How does a binder get a grip on a surface made mostly of loops, where aromatic rings lie among charged side chains and exposed backbone? That is the problem posed by this site on bacterial 5-formyltetrahydrofolate cyclo-ligase: covering its greasy patches also takes water away from polar groups, which then need new partners.

The target sequence: MDKAEARRTALAARDEAHDPERDRFAQARLRTALAPLAGRPIAGFLPIGTEIDPLPIMAELATEGPVGVPITPSLGHPLSFRAWTPETPLIDGKFGTRWPAEGDEVVPEVLIVPLVGFDRAGNRLGYGGGFYDRTLEALRAVRPTVAVGYAYAAQELEELPLEPTDQPLDAIVTEAETLRFT

The starting binder, a nanobody: EVQLVESGGGLVQPGGSLRLSCAASGFTFGSYFMSWVRQAPGKGLEWVAVINKDGSDTDYVDSVKGRFTISRDNAKKSLYLQMNSLRAEDTAVYYCARAALGPNGPRLTIDVRGQGTLVTVSS

Co-folded model of the target and the binder:
């Protein structure tokens, strides 16, 4: 299965799984997984479409330390992150994205990583831009950096097409379980 | 059936130019972001360029900025890549790709791609 085919399969499964009740179960697991890391600089993400929703947990973490959200870079560049709280005004960015107009840069030590698909070995299938792989590579070159994948259980794939530049996750949290790889 | 058919590849000398075309059918072309991706021999896919629905916003990988221009004609259901000042490292199979985009998103997903067109930059 090539990456485009794997993405279509996993995105279809995500669309079927998208559900507020699953979000609440996943949020409880994410809270537990991230509790020991509260206070450290954490990158979350603003969910799009049928992506699983991390926002309630990001809001809780933002009361304890800096939380950042991605700023879309040029292709081939790592992401940067700008400080976010639930009250932070968002503006329209590139390609119809929204991000904070102002705020300090957050250099995360922990990332909540959106993904399209994953396997039980901790490999992930991203959106094809390579942004999180480049970001994790750059951050991990400087210090230990924890990557927690966040997805619906239905986004699990049996076999993932991998590339040499793919960066592993430390854990994956779904509504059904927390998988740890280190 | 969704189809994307690339054309315009070929053999070109360093410093030369090529214009790639992609004919789209089987979907509402103007409702999607579109991309060019490439695969060099023995390497994975690389995003080259992306363009939004009406063509008002574009982006490129650094290695092609200033040399390549992505464009689209929604009336003709066509996507283009003008490639100038070609270099040996631009040698690859180039694919037209449809991008799926959520309402808020830098999370572009390549959900359909064509068969590709070979570009060889060689003296």
């Amino acid at each position: 299965m090539d990456k485009a085919e794997a993405r279509r399969t996993a995105l279809a499964a995500r669309d079927e799984a998208h559900d507020p009740e699953r979000d609440r179960f996943a949020q409880a697991r994410l809270r537990t997984a991230l509790a020991p890391l509260a206070g450290r600089p954490i990158a979350g993400f603003l969910p799009i479409g049928t992506e699983i929703d991390p926002l309630p947990i990001m809001a809780e973490l933002a009361t304890e330390g800096p939380v950042g959200v991605p700023i879309t870079p040029s292709l081939g560049h790592p992401l940067s992150f700008r400080a976010w709280t639930p009250e932070t005004p968002l503006i329209d960015g590139k390609f119809g994205t929204r991000w904070p107009a102002e705020g300090d840069e957050v250099v995360p030590e922990v990332l909540i990583v959106p993904l399209v698909g994953f396997d039980r070995a901790g490999n992930r299938l991203g959106y094809g831009g390579g942004f999180y792989d480049r970001t994790l590579e750059a951050l991990r070159a400087v210090r230990p950096t924890v990557a927690v994948g966040y997805a619906y259980a239905a986004q699990e794939l049996e076999e993932l097409p991998l590339e040499p530049t793919d960066q592993p996750l430390d854990a994956i949290v779904t509504e059904a379980e927390t998988l740890r790889f280190t | 059936e969704v189809q994307l058919v690339e054309s315009g590849g070929g053999l070109v000398q360093p410093g030369g130019s090529l214009r790639l075309s992609c004919a789209a059918s089987g979907f509402t072309f103007g409702s999607y972001f579109m991309s060019w991706v490439r695969q060099a021999p023995g390497k994975g896919l690389e995003w080259v360029a992306v363009i939004n629905k009406d063509g008002s916003d574009t982006d490129y990988v650094d290695s092609v900025k200033g040399r390549f221009t992505i464009s689209r004609d929604n009336a003709k259901k066509s996507l283009y890549l003008q490639m100038n000042s070609l270099r040996a490292e631009d040698t690859a199979v180039y694919y037209c790709a449809r991008a799926a985009l959520g309402p808020n998103g830098p999370r572009l997903t390549i959900d359909v791609r064509g068969q590709g067109t070979l570009v060889t930059v060689s003296s």

Numbering runs sequentially along each chain, not by an antibody scheme, and CDR1, CDR2 and CDR3 are the binder's variable loops. Every structure and outcome here is computed rather than measured, so treat each effect on binding as an informed guess.

Trial 1. What happens with asparagine in place of Gly102, methionine in place of Asn104 and glycine in place of Arg107, all in the binder's CDR3?

Result: The prediction is about level with the start, which remains the best design so far. Neither settles into a reliable position on the target, so there are no contacts to compare.

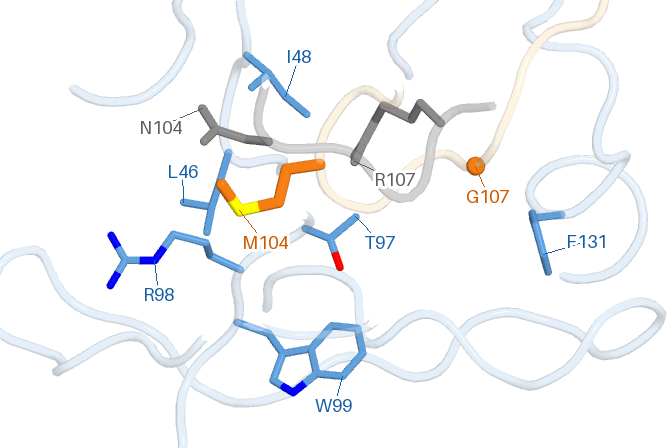
Met104 and Gly107 near target Leu46, Ile48 and Trp99, with the old binder laid onto the new pose; old side chains are gray, new ones orange and target residues blue. Each close-up shows one of several predicted models, with close polar atoms joined by dashes; some don't hold up in repeat predictions, and the text doesn't count them.

Trial 2. What about valine in place of Asp57 in CDR2, with tyrosine in place of Gly102 and methionine in place of Arg107?

Result: This variant comes out behind the start. All three substitutions add nonpolar surface, but the binder's placement stays uncertain and none can be singled out.

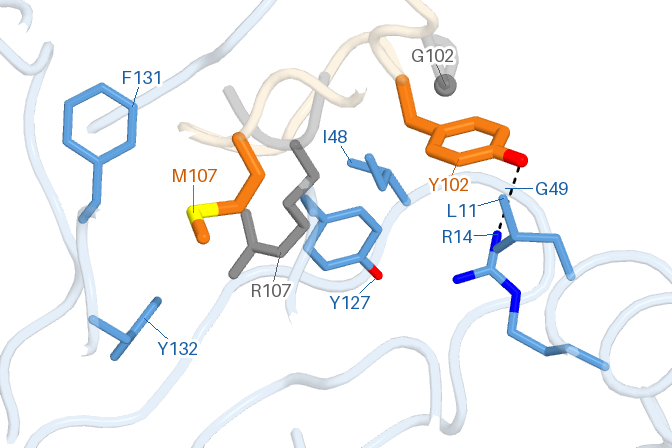
Met107 and Tyr102, with target residues including Ile48, Tyr127 and Phe131.

Trial 3. How does arginine in place of Asp59, in CDR2, fare?

Result: It falls behind in the prediction. A long, positive side chain seems to suit this position less than a short acid, though no dependable structure shows why.

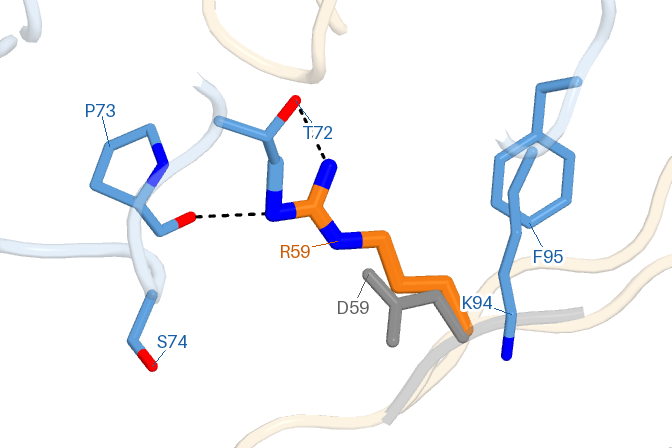
Arg59 near target Ser74, Lys94 and Phe95, with the old binder laid onto the new pose.

Trial 4. What does isoleucine do in place of both Phe33 in CDR1 and Thr109 in CDR3?

Result: The variant roughly ties with the start and is not kept. Removing an aromatic ring and a hydroxyl leaves the pose unresolved.

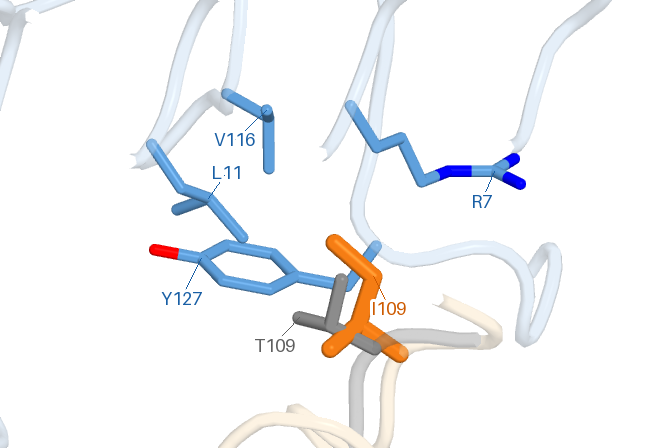
Ile109 with target Arg7, Leu11, Val116 and Tyr127.

Trial 5. What follows from glycine in place of Asp57 and arginine in place of Gly102?

Result: The pair comes out behind. CDR2 loses a negative charge and CDR3 gains a bulky positive one, again with no trustworthy contacts to read.

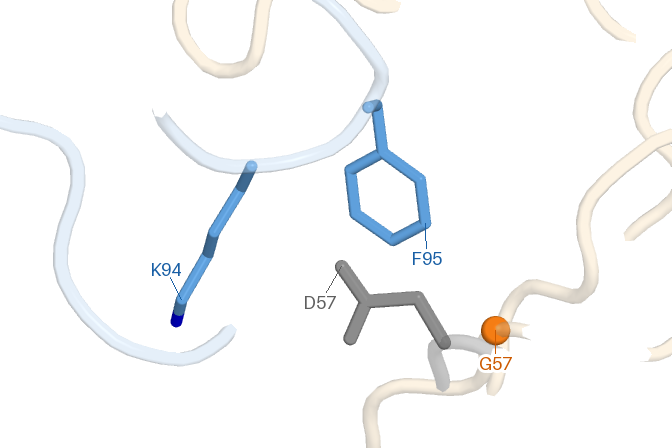
Gly57 with target Lys94 and Phe95.

Trial 6. How about tryptophan in place of Phe33 and isoleucine in place of Asp57?

Result: The prediction puts this behind the start too. A larger ring and a branched hydrocarbon make the binder greasier without giving it a definite seat.

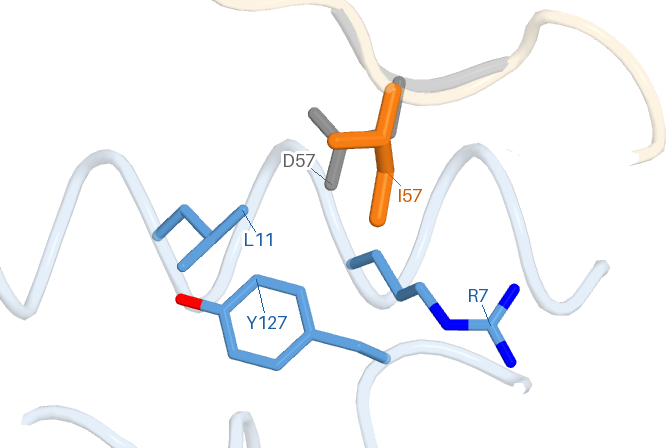
Ile57 near target Arg7, Leu11 and Tyr127, with the old binder laid onto the new pose.

Trial 7. What does glycine in place of Asp57 do alone?

Result: It comes out about even, still without a settled pose, and the start is retained. This suggests that the setback in trial 5 comes from Arg102, alone or in combination with the glycine.

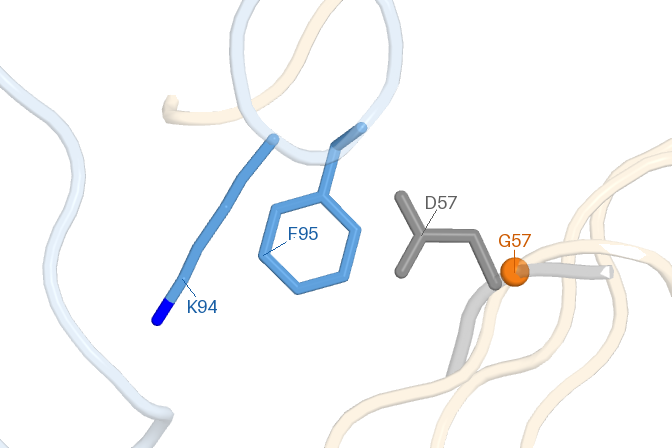
The single substitution to Gly57, with target Lys94 and Phe95.

Trial 8. And glutamate in place of Asp57?

Result: It comes out ahead in the prediction and becomes the best design so far. The binder now has a credible pose, in which Glu57 lies against target Phe95 and hydrogen bonds to its backbone. Glutamate keeps aspartate's charge but is one methylene longer, so reach is the likely difference. Glycine, valine and isoleucine have no side-chain group that could make this bond.

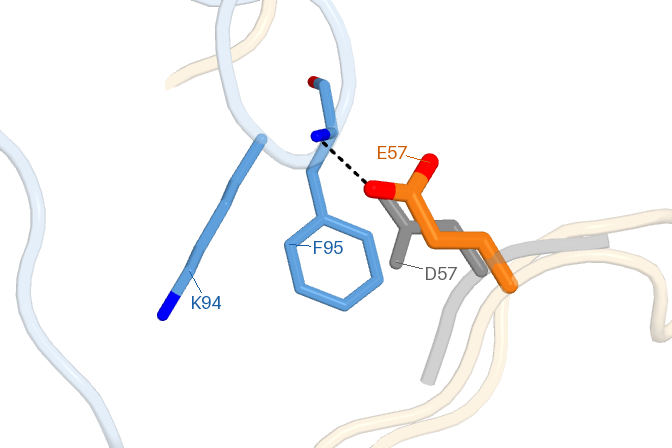
Glu57 with target Lys94 and Phe95.

Trial 9. With Glu57 carried forward, what does tyrosine in place of Pro103 do in CDR3?

Result: The standing is essentially unchanged, so proline stays. Pro103 has no persistent contact, and the tyrosine only grazes target Phe95, so its large ring apparently finds little to cover. Elsewhere, the backbone of binder Ile110 loses a hydrogen bond to target Arg7.

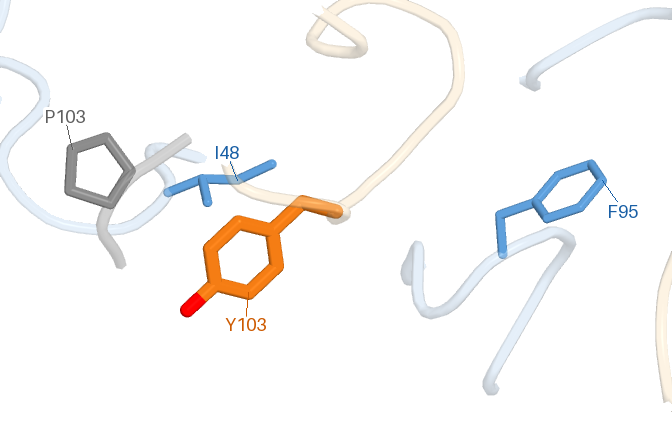
Tyr103 near target Ile48 and Phe95, with the old binder laid onto the new pose.

Trial 10. What if CDR3 takes asparagine in place of Pro106, serine in place of Arg107 and methionine in place of Asp111?

Result: The variant lands far behind, and its pose is no longer reliable. Before the change, binder Arg107 forms a salt bridge with target Glu51, hydrogen bonds to the backbone of Leu46 and rests against Ile48, Glu51 and Tyr127. Binder Pro106 merely brushes target Thr97, as binder Asp111 does target Ala4 and Arg8. Serine is probably too short to span arginine's partners, but losing proline's rigidity or aspartate's charge could also contribute.

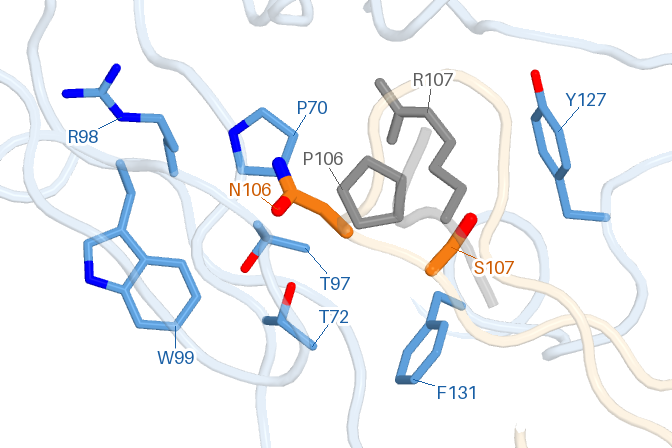
Asn106 and Ser107 near target Thr97, Tyr127 and Phe131, with the variant laid onto the earlier design's pose.

Trial 11. How does CDR3 respond to proline in place of Leu101 and serine in place of Pro103?

Result: This pair moves ahead in the prediction, and both substitutions are kept. Position 101 gives up a faint contact with target Phe95, while Ser103 picks one up. The larger changes lie nearby: binder Asn104 now meets target Gly96, and binder Gly105 makes a backbone-to-backbone hydrogen bond with target Phe95. In exchange, binder Arg107 stops packing against target Glu51, and binder Ile110 loses its bond to target Arg7. Proline restricts the backbone, so relocating it plausibly reshapes the loop, although neither substitution is tested alone.

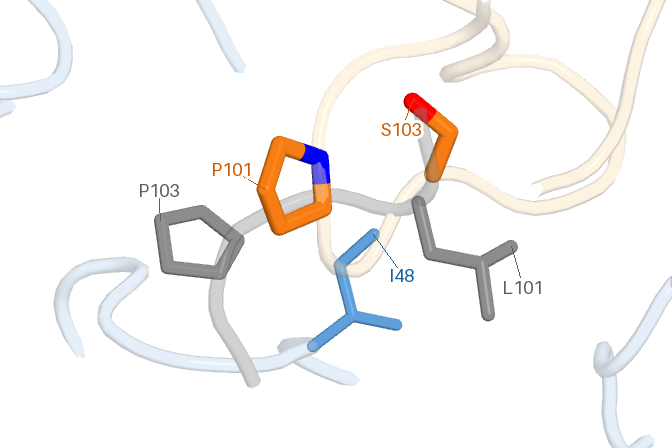
Ser103 and Pro101 with target Ile48, the old binder laid onto the new pose.

Trial 12. What comes of valine in place of Ala100, in the same loop?

Result: It comes out behind the best design so far. Neither side chain holds a contact with the target, but the backbone bond between binder Gly105 and target Phe95 disappears. The branched valine may disturb the loop's shape from a distance.

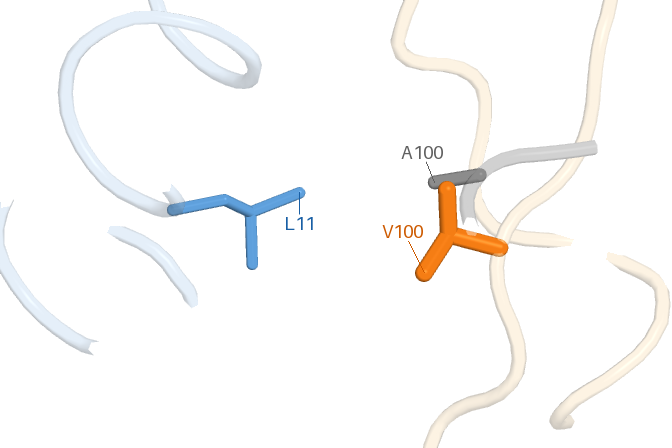
Val100 with target Leu11.

Trial 13. What about serine in place of Leu108, also in CDR3?

Result: The prediction places it behind, and leucine stays. Both residues only skim target Tyr127, Gly128 and Gly129. Binder Asp111 gains packing against target Arg8, while binder Asn104 parts from target Gly96. These shifts do not clearly explain the outcome; leucine may help support the loop itself.

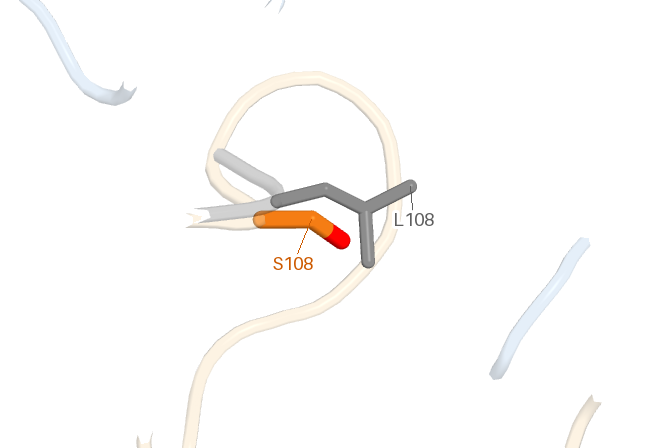
Ser108, with no target residue close enough to be drawn.

Trial 14. What happens with serine in place of Gly30 in CDR1, plus histidine in place of Arg107 and glutamate in place of Thr109 in CDR3?

Result: Together they come out ahead, and all three are carried forward. Position 30 has no lasting contact before or after. His107 stays against target Tyr127 but gives up arginine's links to Leu46, Ile48 and Glu51. Thr109 had rested on target Tyr127 and bonded to its backbone, whereas Glu109 has no regular partner.

The gains appear elsewhere. Binder Trp47, in the framework, meets target Phe131, binder Ser103 meets target Ile48, and binder Asp59 forms a salt bridge with target Lys94, a pairing that the arginine of trial 3 could not make. Meanwhile, binder Asn104 leaves target Gly96 and Thr97, and binder Gly105 loses its bond to target Phe95. The binder seems to reseat itself, and no single substitution can claim the credit.

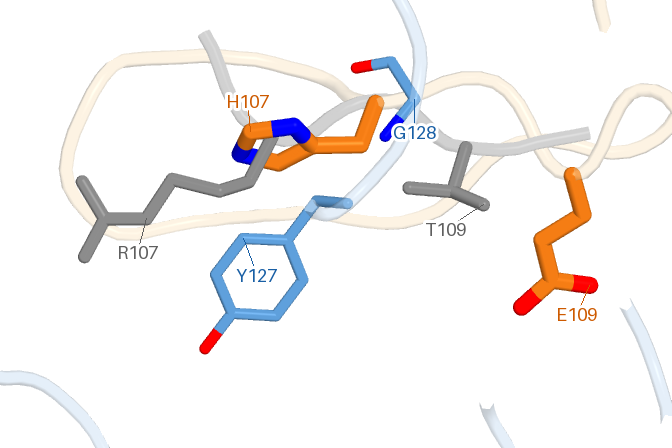
His107 and Glu109 near target Tyr127 and Gly128, with the old binder laid onto the new pose.

Trial 15. What does threonine in place of Glu109 do, restoring the earlier residue?

Result: It comes out far behind in the prediction, so glutamate stays. Where Glu109 has no steady partner, Thr109 packs against target Arg7 and Tyr127, hydrogen bonding to Arg7 and to the Tyr127 backbone. Across the interface, however, binder Trp47 trades target Phe131 for Gly128. Binder Asn104 loses target Thr72 and Leu79, while binder Pro106 moves against target Thr72 and Phe131.

Glutamate therefore matters in this setting, though its own contacts do not say why. Perhaps threonine's local bonds draw the binder into a poorer overall fit.

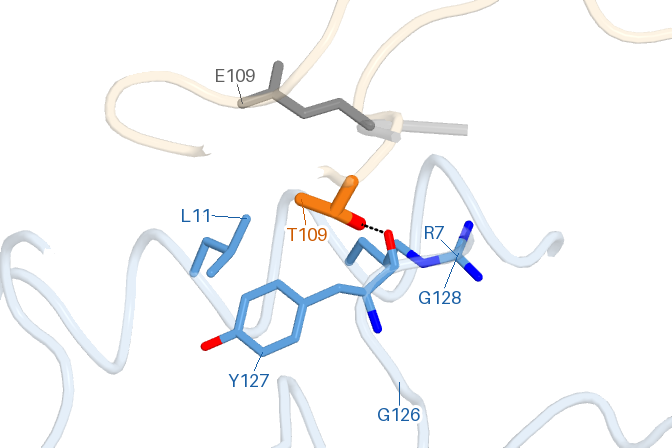
Thr109 near target Arg7, Leu11 and Tyr127, with the old binder laid onto the new pose.

The overall best is the design from trial 14, far ahead of the start in the prediction. It carries Ser30, Glu57, Pro101, Ser103, His107 and Glu109, and its interface is modelled with moderate confidence.

Its sequence: EVQLVESGGGLVQPGGSLRLSCAASGFTFSSYFMSWVRQAPGKGLEWVAVINKDGSETDYVDSVKGRFTISRDNAKKSLYLQMNSLRAEDTAVYYCARAAPGSNGPHLEIDVRGQGTLVTVSS

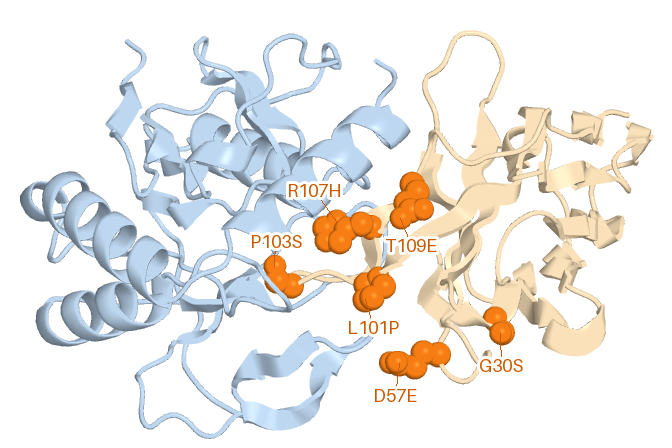
The whole final complex, with the target pale blue, the binder pale orange and side chains that differ from the start as orange spheres.

What, then, does this target want? The predictions favor surrounding target Phe95 with binder Phe33, Val50, Asn52, Pro106 and the CDR2 acids. Position 57 does best with glutamate, long enough to reach the Phe95 backbone, while aspartate at 59 pairs with target Lys94 and bonds to the Leu75 backbone. The framework contributes too: binder Trp47 covers target Leu75, Gly129 and Phe131, and binder Asp62 and Lys65 hydrogen bond to target His77 and Ser74, respectively.

In CDR3, the favored design has a small hydroxyl side chain at 103 for target Glu51, asparagine at 104 against target Pro70, Leu79 and Tyr132, histidine at 107 on target Tyr127, and an acid at 111 for target Arg7. It also keeps residues that hardly meet the target: a small Ala100, a rigid Pro101, a hydrophobic Leu108 and an acidic Glu109.

The predictions argue against reversing the charge at 59, valine at 100, serine at 108, and replacing Pro106, Arg107 and Asp111 as in trial 10. Hydrophobic residues at 57 and bulky ones at 102 also trail, though only tested in combinations. Returning threonine to 109 carries a large predicted cost despite its added hydrogen bonds, so judge each substitution by its effect on the whole interface.